# Nanobody designs against a Microbacteriaceae glycerophosphoryl diester phosphodiesterase

An arginine on a helix is the most distinctive residue of this site on the Microbacteriaceae glycerophosphoryl diester phosphodiesterase. The starting nanobody surrounded it with leucines, an isoleucine, an aspartate and backbone hydrogen bonds. All structures and binding outcomes here were computed, with no experimental measurements behind them.

Target sequence: MRYFEPTPPRILAHRGLALEAPENTLAAFRAAFDIGVTHMETDAHVTKDGVAVLWHDPTLERWDGSKTRIASLTLGELHQRTRDGHQMVTVSEALEALPDAFFNIDVKDPAATDAVCDGVQWVEAEERVLLTSFSEATCRRLRARLPLAAHGASARRVAAAVWAILRGNERKLDLALGDCDVVQVPPRMARVDLVTRKRLAAYKRHVDEVHVWTINDPGEMMQLLDMGVDGIVTDRADRAMSLLSDFRG

Starting nanobody: QVQLQESGGGLVQAGGSLRLSCAASGNISLILLMGWYRQAPGKERELVASIDFFGNTNYADSVKGRFTISRDNAKNTVYLQMNSLKPEDTAVYYCAADLLDLDPDDIGDNDGFNYWGQGTQVTVSS

A model of the two together, with the target as the first chain:
């Protein structure tokens, strides 16, 4: 699967590298690419006229200060709302502007599912994306629409996988993760460590890669890499790339 | 065949406490999310508190600091400890859950609460 090139471990730039440019902009994605990060992590919503755009929140509050919902605007109207001279980008625009990059796209709203798939297909970028959602219904539709893409695990599947591991039930673990290419988890949820050497080995019997998010502390990055984590999602791709150079060397 | 059974409601004076319980029974593999909703007369049903499989909690702003949700995974039971009760807390409280069944071999695709209890009345007198 082309999405898993180059060889792990890999860095996923959380909304790009937003040290100088706003998150989820072409400039932020290009900044990450320019320091050697080939994988970008982002989120998607859909405009009123059915275009998938890259942004985390359903509203523009963190973009331009308004409480306006993305879904209430056409793409044309949305493009009139800039942030520090940047336009919000579409799925297709990002994939086209960075043809050598890979994108991990979290579909936040079920209504955006088809728009994301359409945007990926329009630029023939199915093999350059990982598609995921907290919603299992959304994940199933993504897999059905774009079977050549990489696919993540819904929240339901992660919970089922952890339960199966705690019970020692390999059959149920396979049922939970067998349709997924990647498990993407925080290192802990409340009082449960989701990533230990034992649990990592268990996930990897059923998926290609395990990614951990969102890790910005270099000490924590090193611990996770030593453990054998395949990918780190970070706001600080600059720190991670420096650390990864030392780890591989 | 899956049932949610609430208990612990009743009449209490303002400033008092109640503890609600909700036990899930039937053919259950995993409880992904459990929570409490409430509905006062003439109002929409609103989320009060929820707790997921990993123990992460979420609370309505109106109850933060006064209510505590917890769960016992061994008993498939969720609890709502309600302290410093106010007359505004008067409502029917409904238990809700997002559950996985044991068989078939299907993770399911429902997002959110797919099972509901019958409700229990909480009345807070002044």
């Amino acid at each position: 699967m082309r999405y898993f090139e180059p060889t792990p471990p890999r860095i996923l730039a959380h909304r790009g590298l937003a040290l100088e440019a706003p998150e989820n902009t072409l400039a932020a994605f290009r900044a990450a690419f320019d320091i050697g990060v080939t994988h970008m992590e982002t989120d998607a919503h859909v405009t009123k006229d059915g275009v998938a755009v890259l942004w985390h929140d359903p509203t523009l509050e963190r973009w331009d200060g308004s409480k306006t919902r993305i879904a209430s605007l056409t793409l044309g109207e949305l493009h009139q709302r800039t942030r520090d001279g940047h336009q919000m980008v579409t799925v297709s625009e990002a994939l086209e502007a960075l043809p050598d990059a890979f994108f991990n796209i979290d579909v936040k709203d079920p209504a955006a599912t088809d728009a994301v798939c359409d945007g990926v297909q329009w630029v023939e970028a199915e093999e350059r994306v990982l598609l995921t959602s907290f919603s299992e219904a959304t994940c199933r539709r993504l897999r059905a629409r774009l079977p050549l893409a990489a696919h993540g695990a819904s929240a339901r599947r992660v919970a089922a996988a952890v339960w199966a591991i705690l019970r020692g039930n390999e059959r149920k673990l396979d049922l939970a993760l067998g349709d997924c290419d990647v498990v993407q988890v925080p290192p802990r949820m409340a009082r449960v460590d989701l990533v230990t050497r034992k649990r990592l080995a268990a996930y990897k019997r059923h998926v290609d890669e395990v990614h951990v998010w969102t890790i910005n502390d270099p000490g924590e990055m090193m611990q996770l890499l030593d453990m054998g984590v395949d990918g780190i999602v970070t706001d600080r791709a600059d720190r991670a790339m420096s650390l990864l150079s030392d780890f591989r060397g | 065949q899956v049932q949610l059974q609430e208990s612990g409601g009743g009449l209490v004076q303002a400033g008092g406490s109640l503890r609600l319980s909700c036990a899930a029974s039937g053919n259950i593999s995993l409880i992904l999310l459990m929570g409490w909703y409430r509905q006062a007369p003439g109002k929409e049903r609103e989320l009060v508190a929820s707790i997921d499989f990993f123990g992460n909690t979420n609370y309505a702003d109106s109850v933060k600091g006064r209510f505590t949700i917890s769960r016992d995974n061994a008993k498939n039971t969720v609890y709502l400890q309600m302290n410093s009760l106010k007359p505004e807390d008067t409502a029917v409280y409904y238990c809700a859950a997002d559950l996985l069944d044991l068989d078939p071999d299907d993770i399911g695709d429902n997002d959110g609460f797919n099972y509901w209890g019958q409700g229990t009345q909480v009345t807070v007198s002044s």

Numbering runs sequentially along each chain and follows no antibody scheme. Every edit was made to the nanobody, and each mutant was compared with its parent, the best design up to that point.

## 1. Position 98

The first mutant had tyrosine in place of Asp98, a CDR3 residue salt-bridged to the target's Arg156. With this edit, the predicted interaction was undermined, and the parent stayed. No reliable pose emerged; the large ring may have fitted poorly beside the arginine.

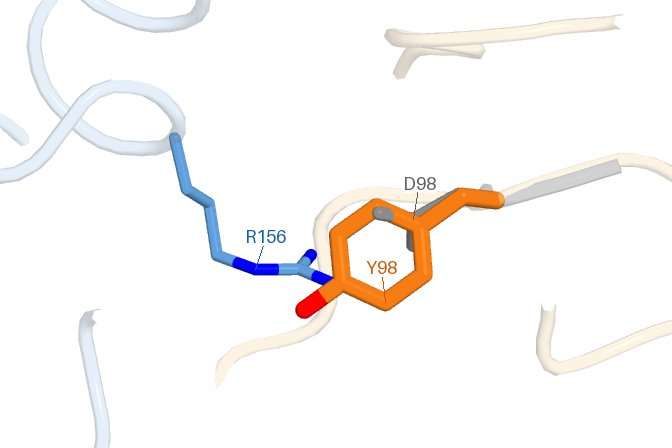
Tyrosine in place of Asp98, laid onto the parent's pose by the target's Arg156, with the old side chain gray, the new one orange and target residues blue. Here and below, any dashes link polar atoms that lie close in one sampled model; the text follows the consensus of the predictions, so the two can differ.

## 2. Positions 29 and 107

Phenylalanine went in place of Ser29, which grazed the target's Trp163 from CDR1, and valine in place of Ile107, which lay against the target's Arg156, Leu175 and Ala176 from CDR3. According to the model, the pair likely diminished binding, and it was dropped. The pose was uncertain, and neither edit could be blamed individually.

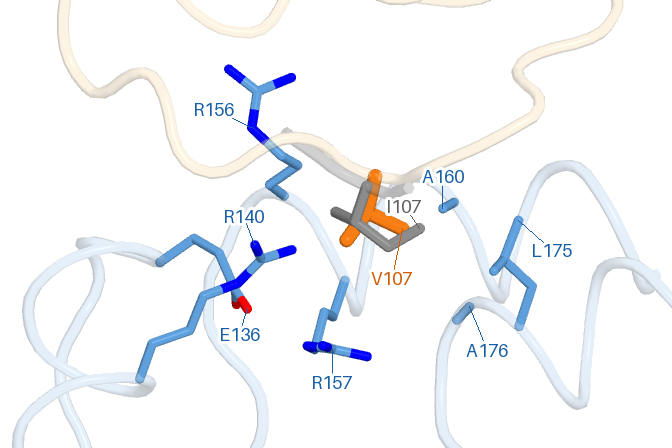
Valine in place of Ile107, near the target's Arg156, Leu175 and Ala176.

## 3. Positions 54 and 107

This mutant combined valine in place of Phe54, whose CDR2 ring rested on the target's Val158 and Met189, with aspartate in place of Ile107. It was predicted to underperform the parent and was set aside. No dependable pose was found. Both edits removed hydrophobic surface, so either could have been responsible.

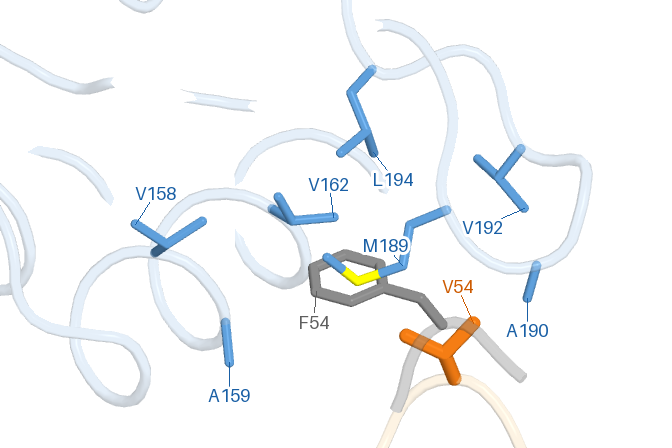
Valine in place of Phe54, near the target's Val158 and Met189.

## 4. Positions 30 and 114

Isoleucine went in place of Leu30, which touched the target's Ala159 from CDR1, and aspartate in place of Asn114, a CDR3 residue without lasting target contact. The predicted advantage went to the mutant, which became the parent. Ile30 reached the target's Trp163 as well as Ala159, the binder's Asp52 met the target's Phe134, and Asp114 still had no steady partner. Fuller hydrophobic packing may have helped, though the edits were never separated.

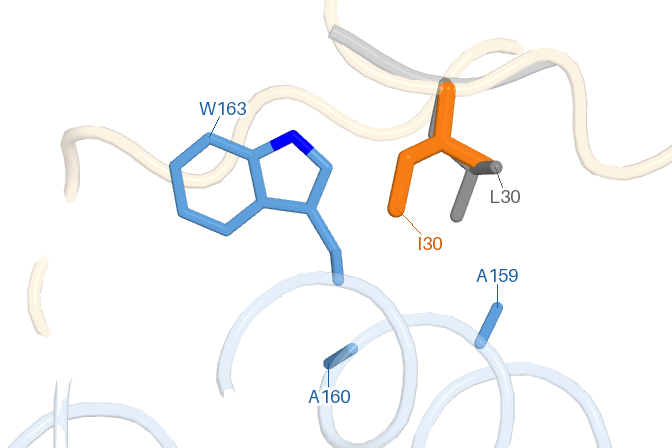
Isoleucine in place of Leu30, with the old binder laid onto the new pose, by the target's Ala159 and Trp163.

## 5. Position 104

Serine went in place of Pro104, whose CDR3 backbone hydrogen-bonded to the target's Lys172. The modelled interaction was strengthened, and serine was carried forward. The hydrogen bond survived while neighbors shifted: the binder's Asp105 took over from Ile107 against the target's Leu175, Leu100 left the target's Arg156, and Asp106 lost its salt bridge to the target's Arg140. Removing proline's ring perhaps let the loop settle differently.

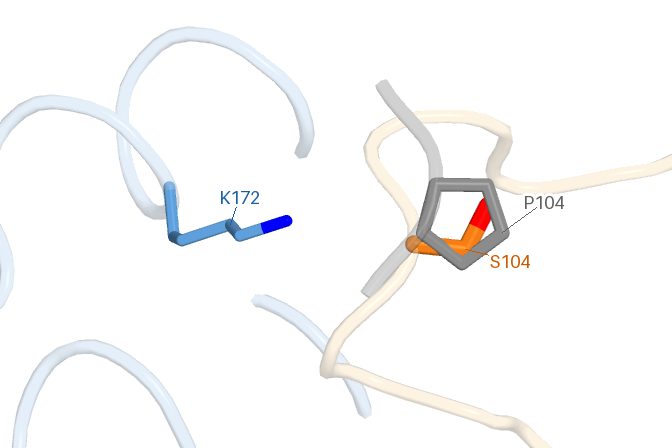
Serine in place of Pro104, beside the target's Lys172.

## 6. Positions 54 and 111

Valine in place of Phe54 was paired with tyrosine in place of Asp111. The phenylalanine now lay against the target's Ala155, Val158, Pro186 and Trp213, and the CDR3 aspartate hydrogen-bonded to the target's Ser135. The model indicated that binding was likely much diminished, so both edits were discarded. Without a trustworthy pose, lost packing at 54 and crowding at 111 were both plausible causes.

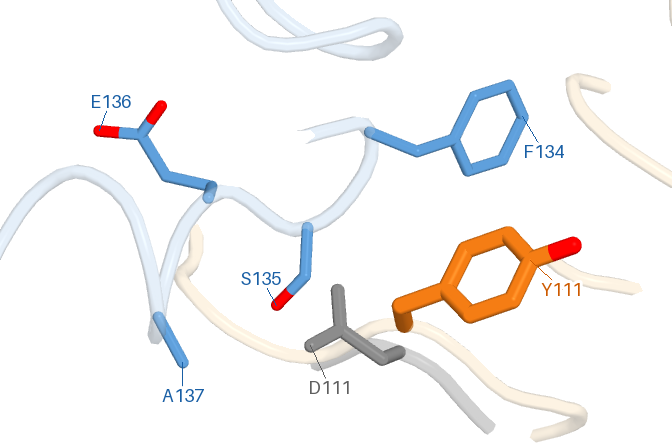
Tyrosine in place of Asp111, near the target's Phe134, Ser135 and Glu136.

## 7. Position 56

Glycine went in place of Asn56, a CDR2 residue with no persistent target contact. The mutant roughly matched the parent in predicted binding and was not adopted. Glycine made no steady contact either, suggesting that the amide had contributed little.

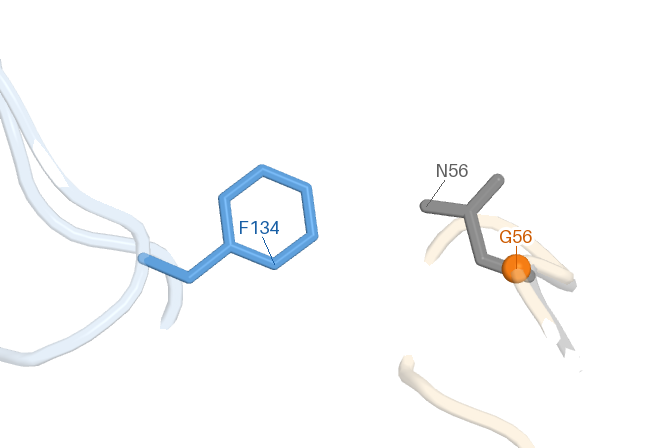
Glycine in place of Asn56, with the target's Phe134.

## 8. Positions 52 and 111

Valine in place of Asp52, which touched the target's Phe134 from CDR2, accompanied tyrosine in place of Asp111, the partner of the target's Ser135. The parent held a large predicted advantage and was retained. The mutant could not be placed with confidence. Tyr111 had now featured in both steep declines, making it the suspect, although it was never tested alone.

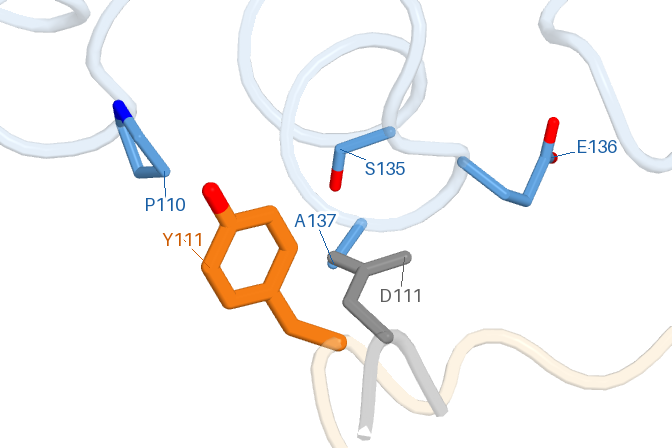
Tyrosine in place of Asp111, near the target's Pro110, Ser135 and Ala137.

## 9. Position 111

The only edit was histidine in place of Asp111, again facing the target's Ser135. The predicted interaction was essentially preserved, and the parent stayed. Histidine kept the hydrogen bond and leaned on the target's Ala137, amid small packing shifts elsewhere. A negative charge therefore seemed dispensable here, and a compact polar ring acceptable.

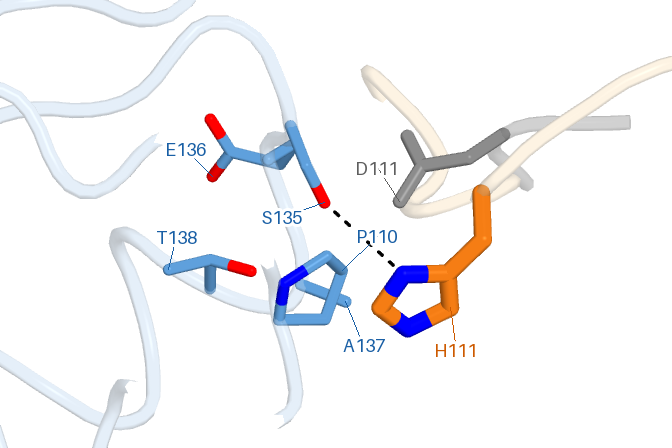
Histidine in place of Asp111, by the target's Ser135 and Ala137.

## 10. Position 54

Tryptophan went in place of Phe54, amid the target's Ala155, Val158, Pro186 and Trp213. The model suggested diminished binding, and phenylalanine was kept. The indole traded the target's Ala155 for Met189, while the binder's Leu102 came off the target's Ala160. The larger ring may have nudged the nanobody out of its best fit.

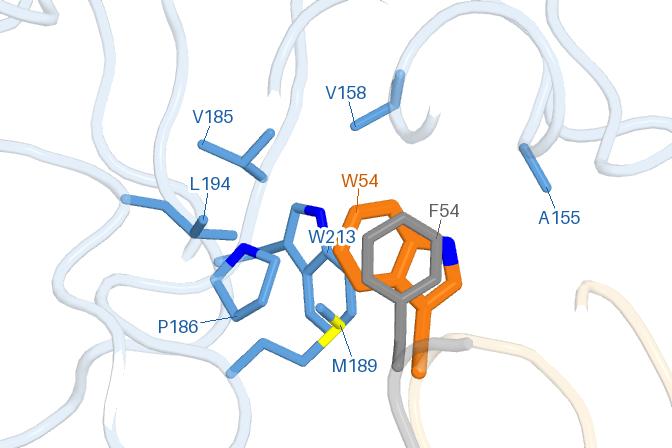
Tryptophan in place of Phe54, among the target's Val158, Pro186, Met189 and Trp213.

## 11. Position 98

Leucine went in place of Asp98, the salt-bridge partner of the target's Arg156. This mutant was predicted to outbind the parent and replaced it. Leucine only brushed the arginine, but the binder's Leu32 and Phe53 gained packing on the target's Ala155 and Val162, respectively. Burying a carboxylate carries a desolvation cost that the salt bridge may not have repaid, and leucine plausibly avoided that cost without tyrosine's bulk.

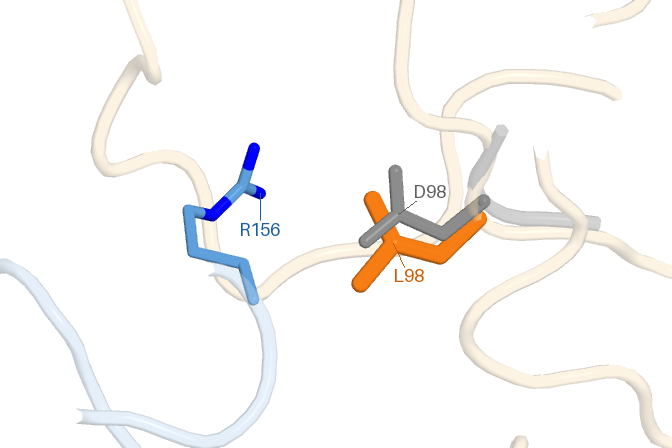
Leucine in place of Asp98, beside the target's Arg156.

## 12. Position 52

Glycine went in place of Asp52, by now only skimming the target's Phe134. Predicted binding was about a tie, so the parent stood. That faint contact disappeared, and the binder's Phe54 picked up the target's Met189. The aspartate apparently did little.

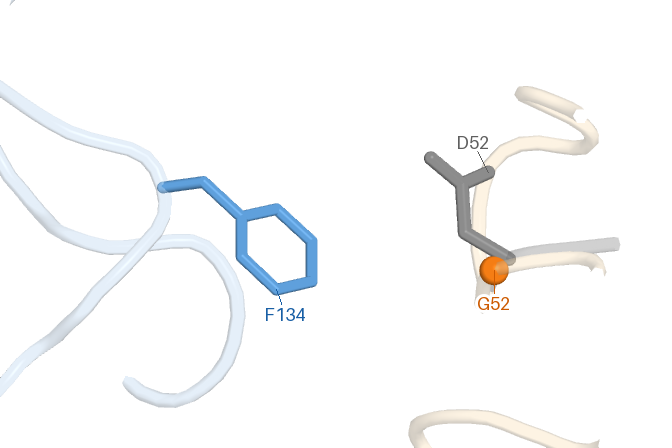
Glycine in place of Asp52, near the target's Phe134.

## 13. Positions 104 and 107

Threonine went in place of Ser104 and valine in place of Ile107, whose backbones bonded to the target's Lys172 and Arg156, respectively; the isoleucine also packed against Arg156. The modelled interaction was largely preserved, and neither edit was adopted. Both hydrogen bonds held, valine settled against the target's Glu136 and Arg157, and the binder's Asp106 regained its bridge to the target's Arg140. This tolerance of valine cast suspicion on Phe29 in the second mutant, although the parents differed.

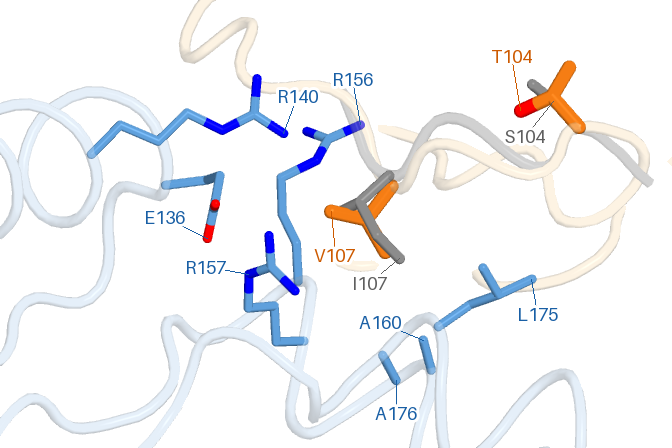
Valine in place of Ile107, from the mutant also carrying threonine in place of Ser104, near the target's Glu136, Arg156 and Arg157.

## 14. Position 31

Leucine went in place of Ile31, a CDR1 residue lacking stable target contact. The model pointed to little effect on binding, and isoleucine stayed. Leucine likewise stood clear of the target, probably explaining the indifference, though the binder's Ile107 gained contact with the target's Arg157.

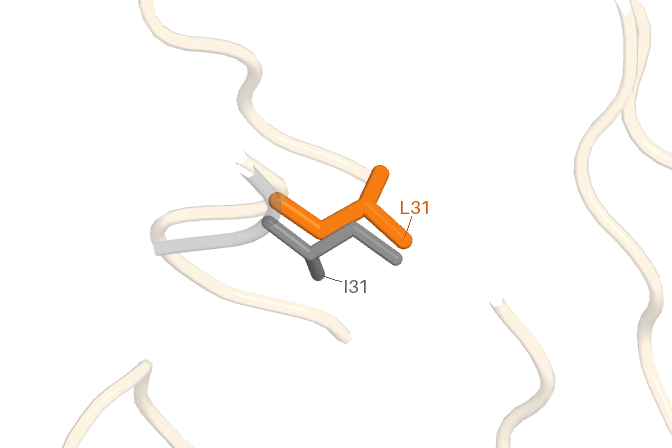
Leucine in place of Ile31, with no target residue near enough to draw.

## 15. Position 110

Glutamine went in place of Asn110, whose CDR3 backbone hydrogen-bonded to the target's Arg156. The mutant was predicted to come close to matching the parent, which was kept. The bond persisted, presumably because it did not depend on side-chain length, while the binder's Asp111 lost its packing on the target's Ser135.

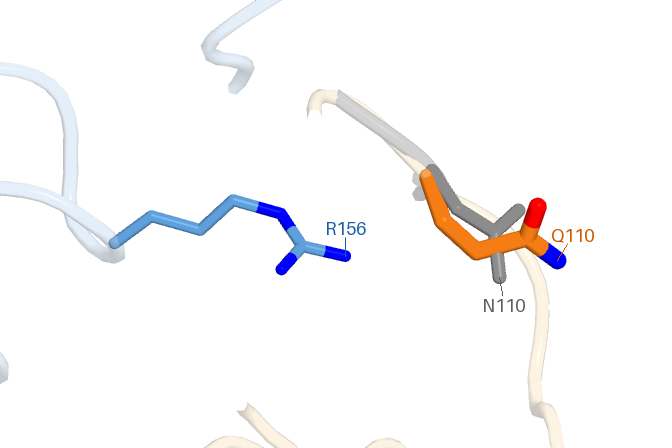
Glutamine in place of Asn110, beside the target's Arg156.

## 16. Position 104

Aspartate went in place of Ser104, backbone partner of the target's Lys172. The computed comparison was close to a tie, and serine remained. The hydrogen bond was unchanged and no salt bridge appeared. With serine, threonine and aspartate all tolerated, the earlier gain probably came from removing proline.

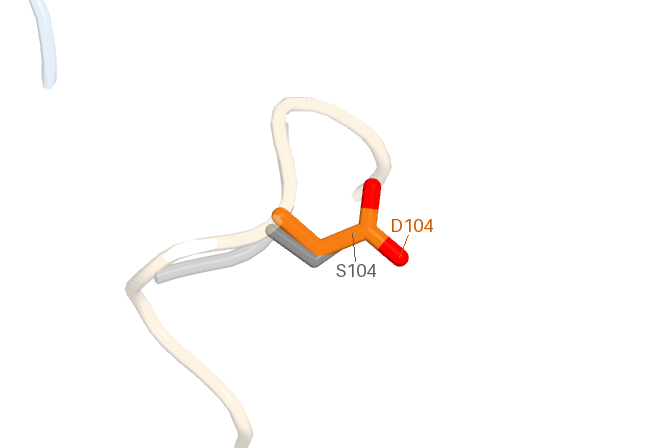
Aspartate in place of Ser104, with no target residue within drawing range.

## 17. Positions 56 and 99

Valine went in place of Asn56 in CDR2 and glutamine in place of Leu99 in CDR3; neither old residue touched the target consistently. The predicted interaction was strengthened, and both edits were kept. Val56 packed on the target's Trp213, while Gln99 had no steady partner. The binder's Leu33, Phe54 and Ile107 gained the target's Phe134, Ala159 and Arg157, respectively, and Phe53 left the target's Val162. Valine offered a hydrophobic surface that glycine had not, a plausible explanation, but its effect was never isolated.

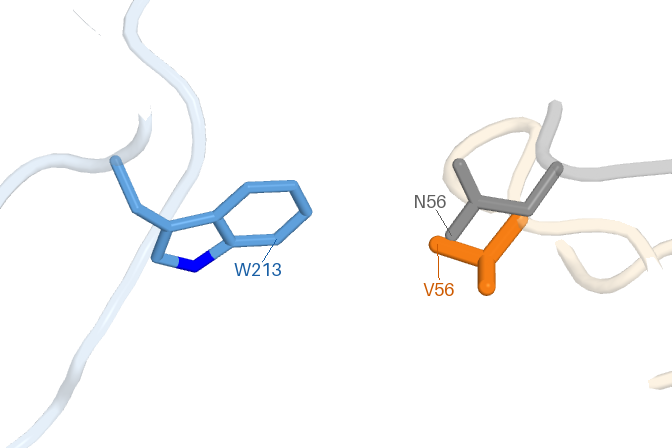
Valine in place of Asn56, by the target's Trp213.

## The resulting design

The last mutant was the best overall, with a confidently modelled interface and far better predicted binding than the start. It carried Ile30, Val56, Leu98, Gln99, Ser104 and Asp114.

Final nanobody: QVQLQESGGGLVQAGGSLRLSCAASGNISIILLMGWYRQAPGKERELVASIDFFGVTNYADSVKGRFTISRDNAKNTVYLQMNSLKPEDTAVYYCAALQLDLDSDDIGDNDGFDYWGQGTQVTVSS

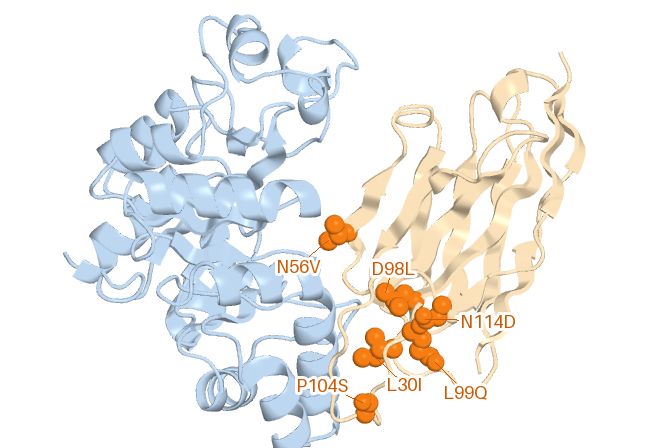
The final complex, with the target pale blue, the nanobody pale orange and side chains differing from the start as orange spheres.

## What the target wants

The predictions favored a CDR3 wrapped around the target's Arg156, with backbone hydrogen bonds from binder positions 107, 108 and 110 and aliphatic packing from Leu32, Leu100 and Ile107. Leucine was preferred at 98, and serine over proline at 104, where the backbone held the target's Lys172. The binder's Asp105 paired with the target's Arg171 and Lys172, and Asp106 and Asp109 with the target's Arg140, though these aspartates were never varied. Position 111 accepted aspartate or histidine as a hydrogen-bond partner for the target's Ser135.

From CDR1 and CDR2, the best models presented hydrophobic side chains: Ile30 against the target's Ala159 and Trp163, Leu32 and Leu33 against its Phe134, Phe53 and Phe54 over its Val158, Ala159, Pro186 and Met189, and Val56 against its Trp213.

The predictions disfavored tyrosine at binder position 98 and tryptophan at 54. Tyr111, Phe29, Val54, Val52 and Asp107 also warrant caution, Tyr111 especially, although each appeared only alongside another edit.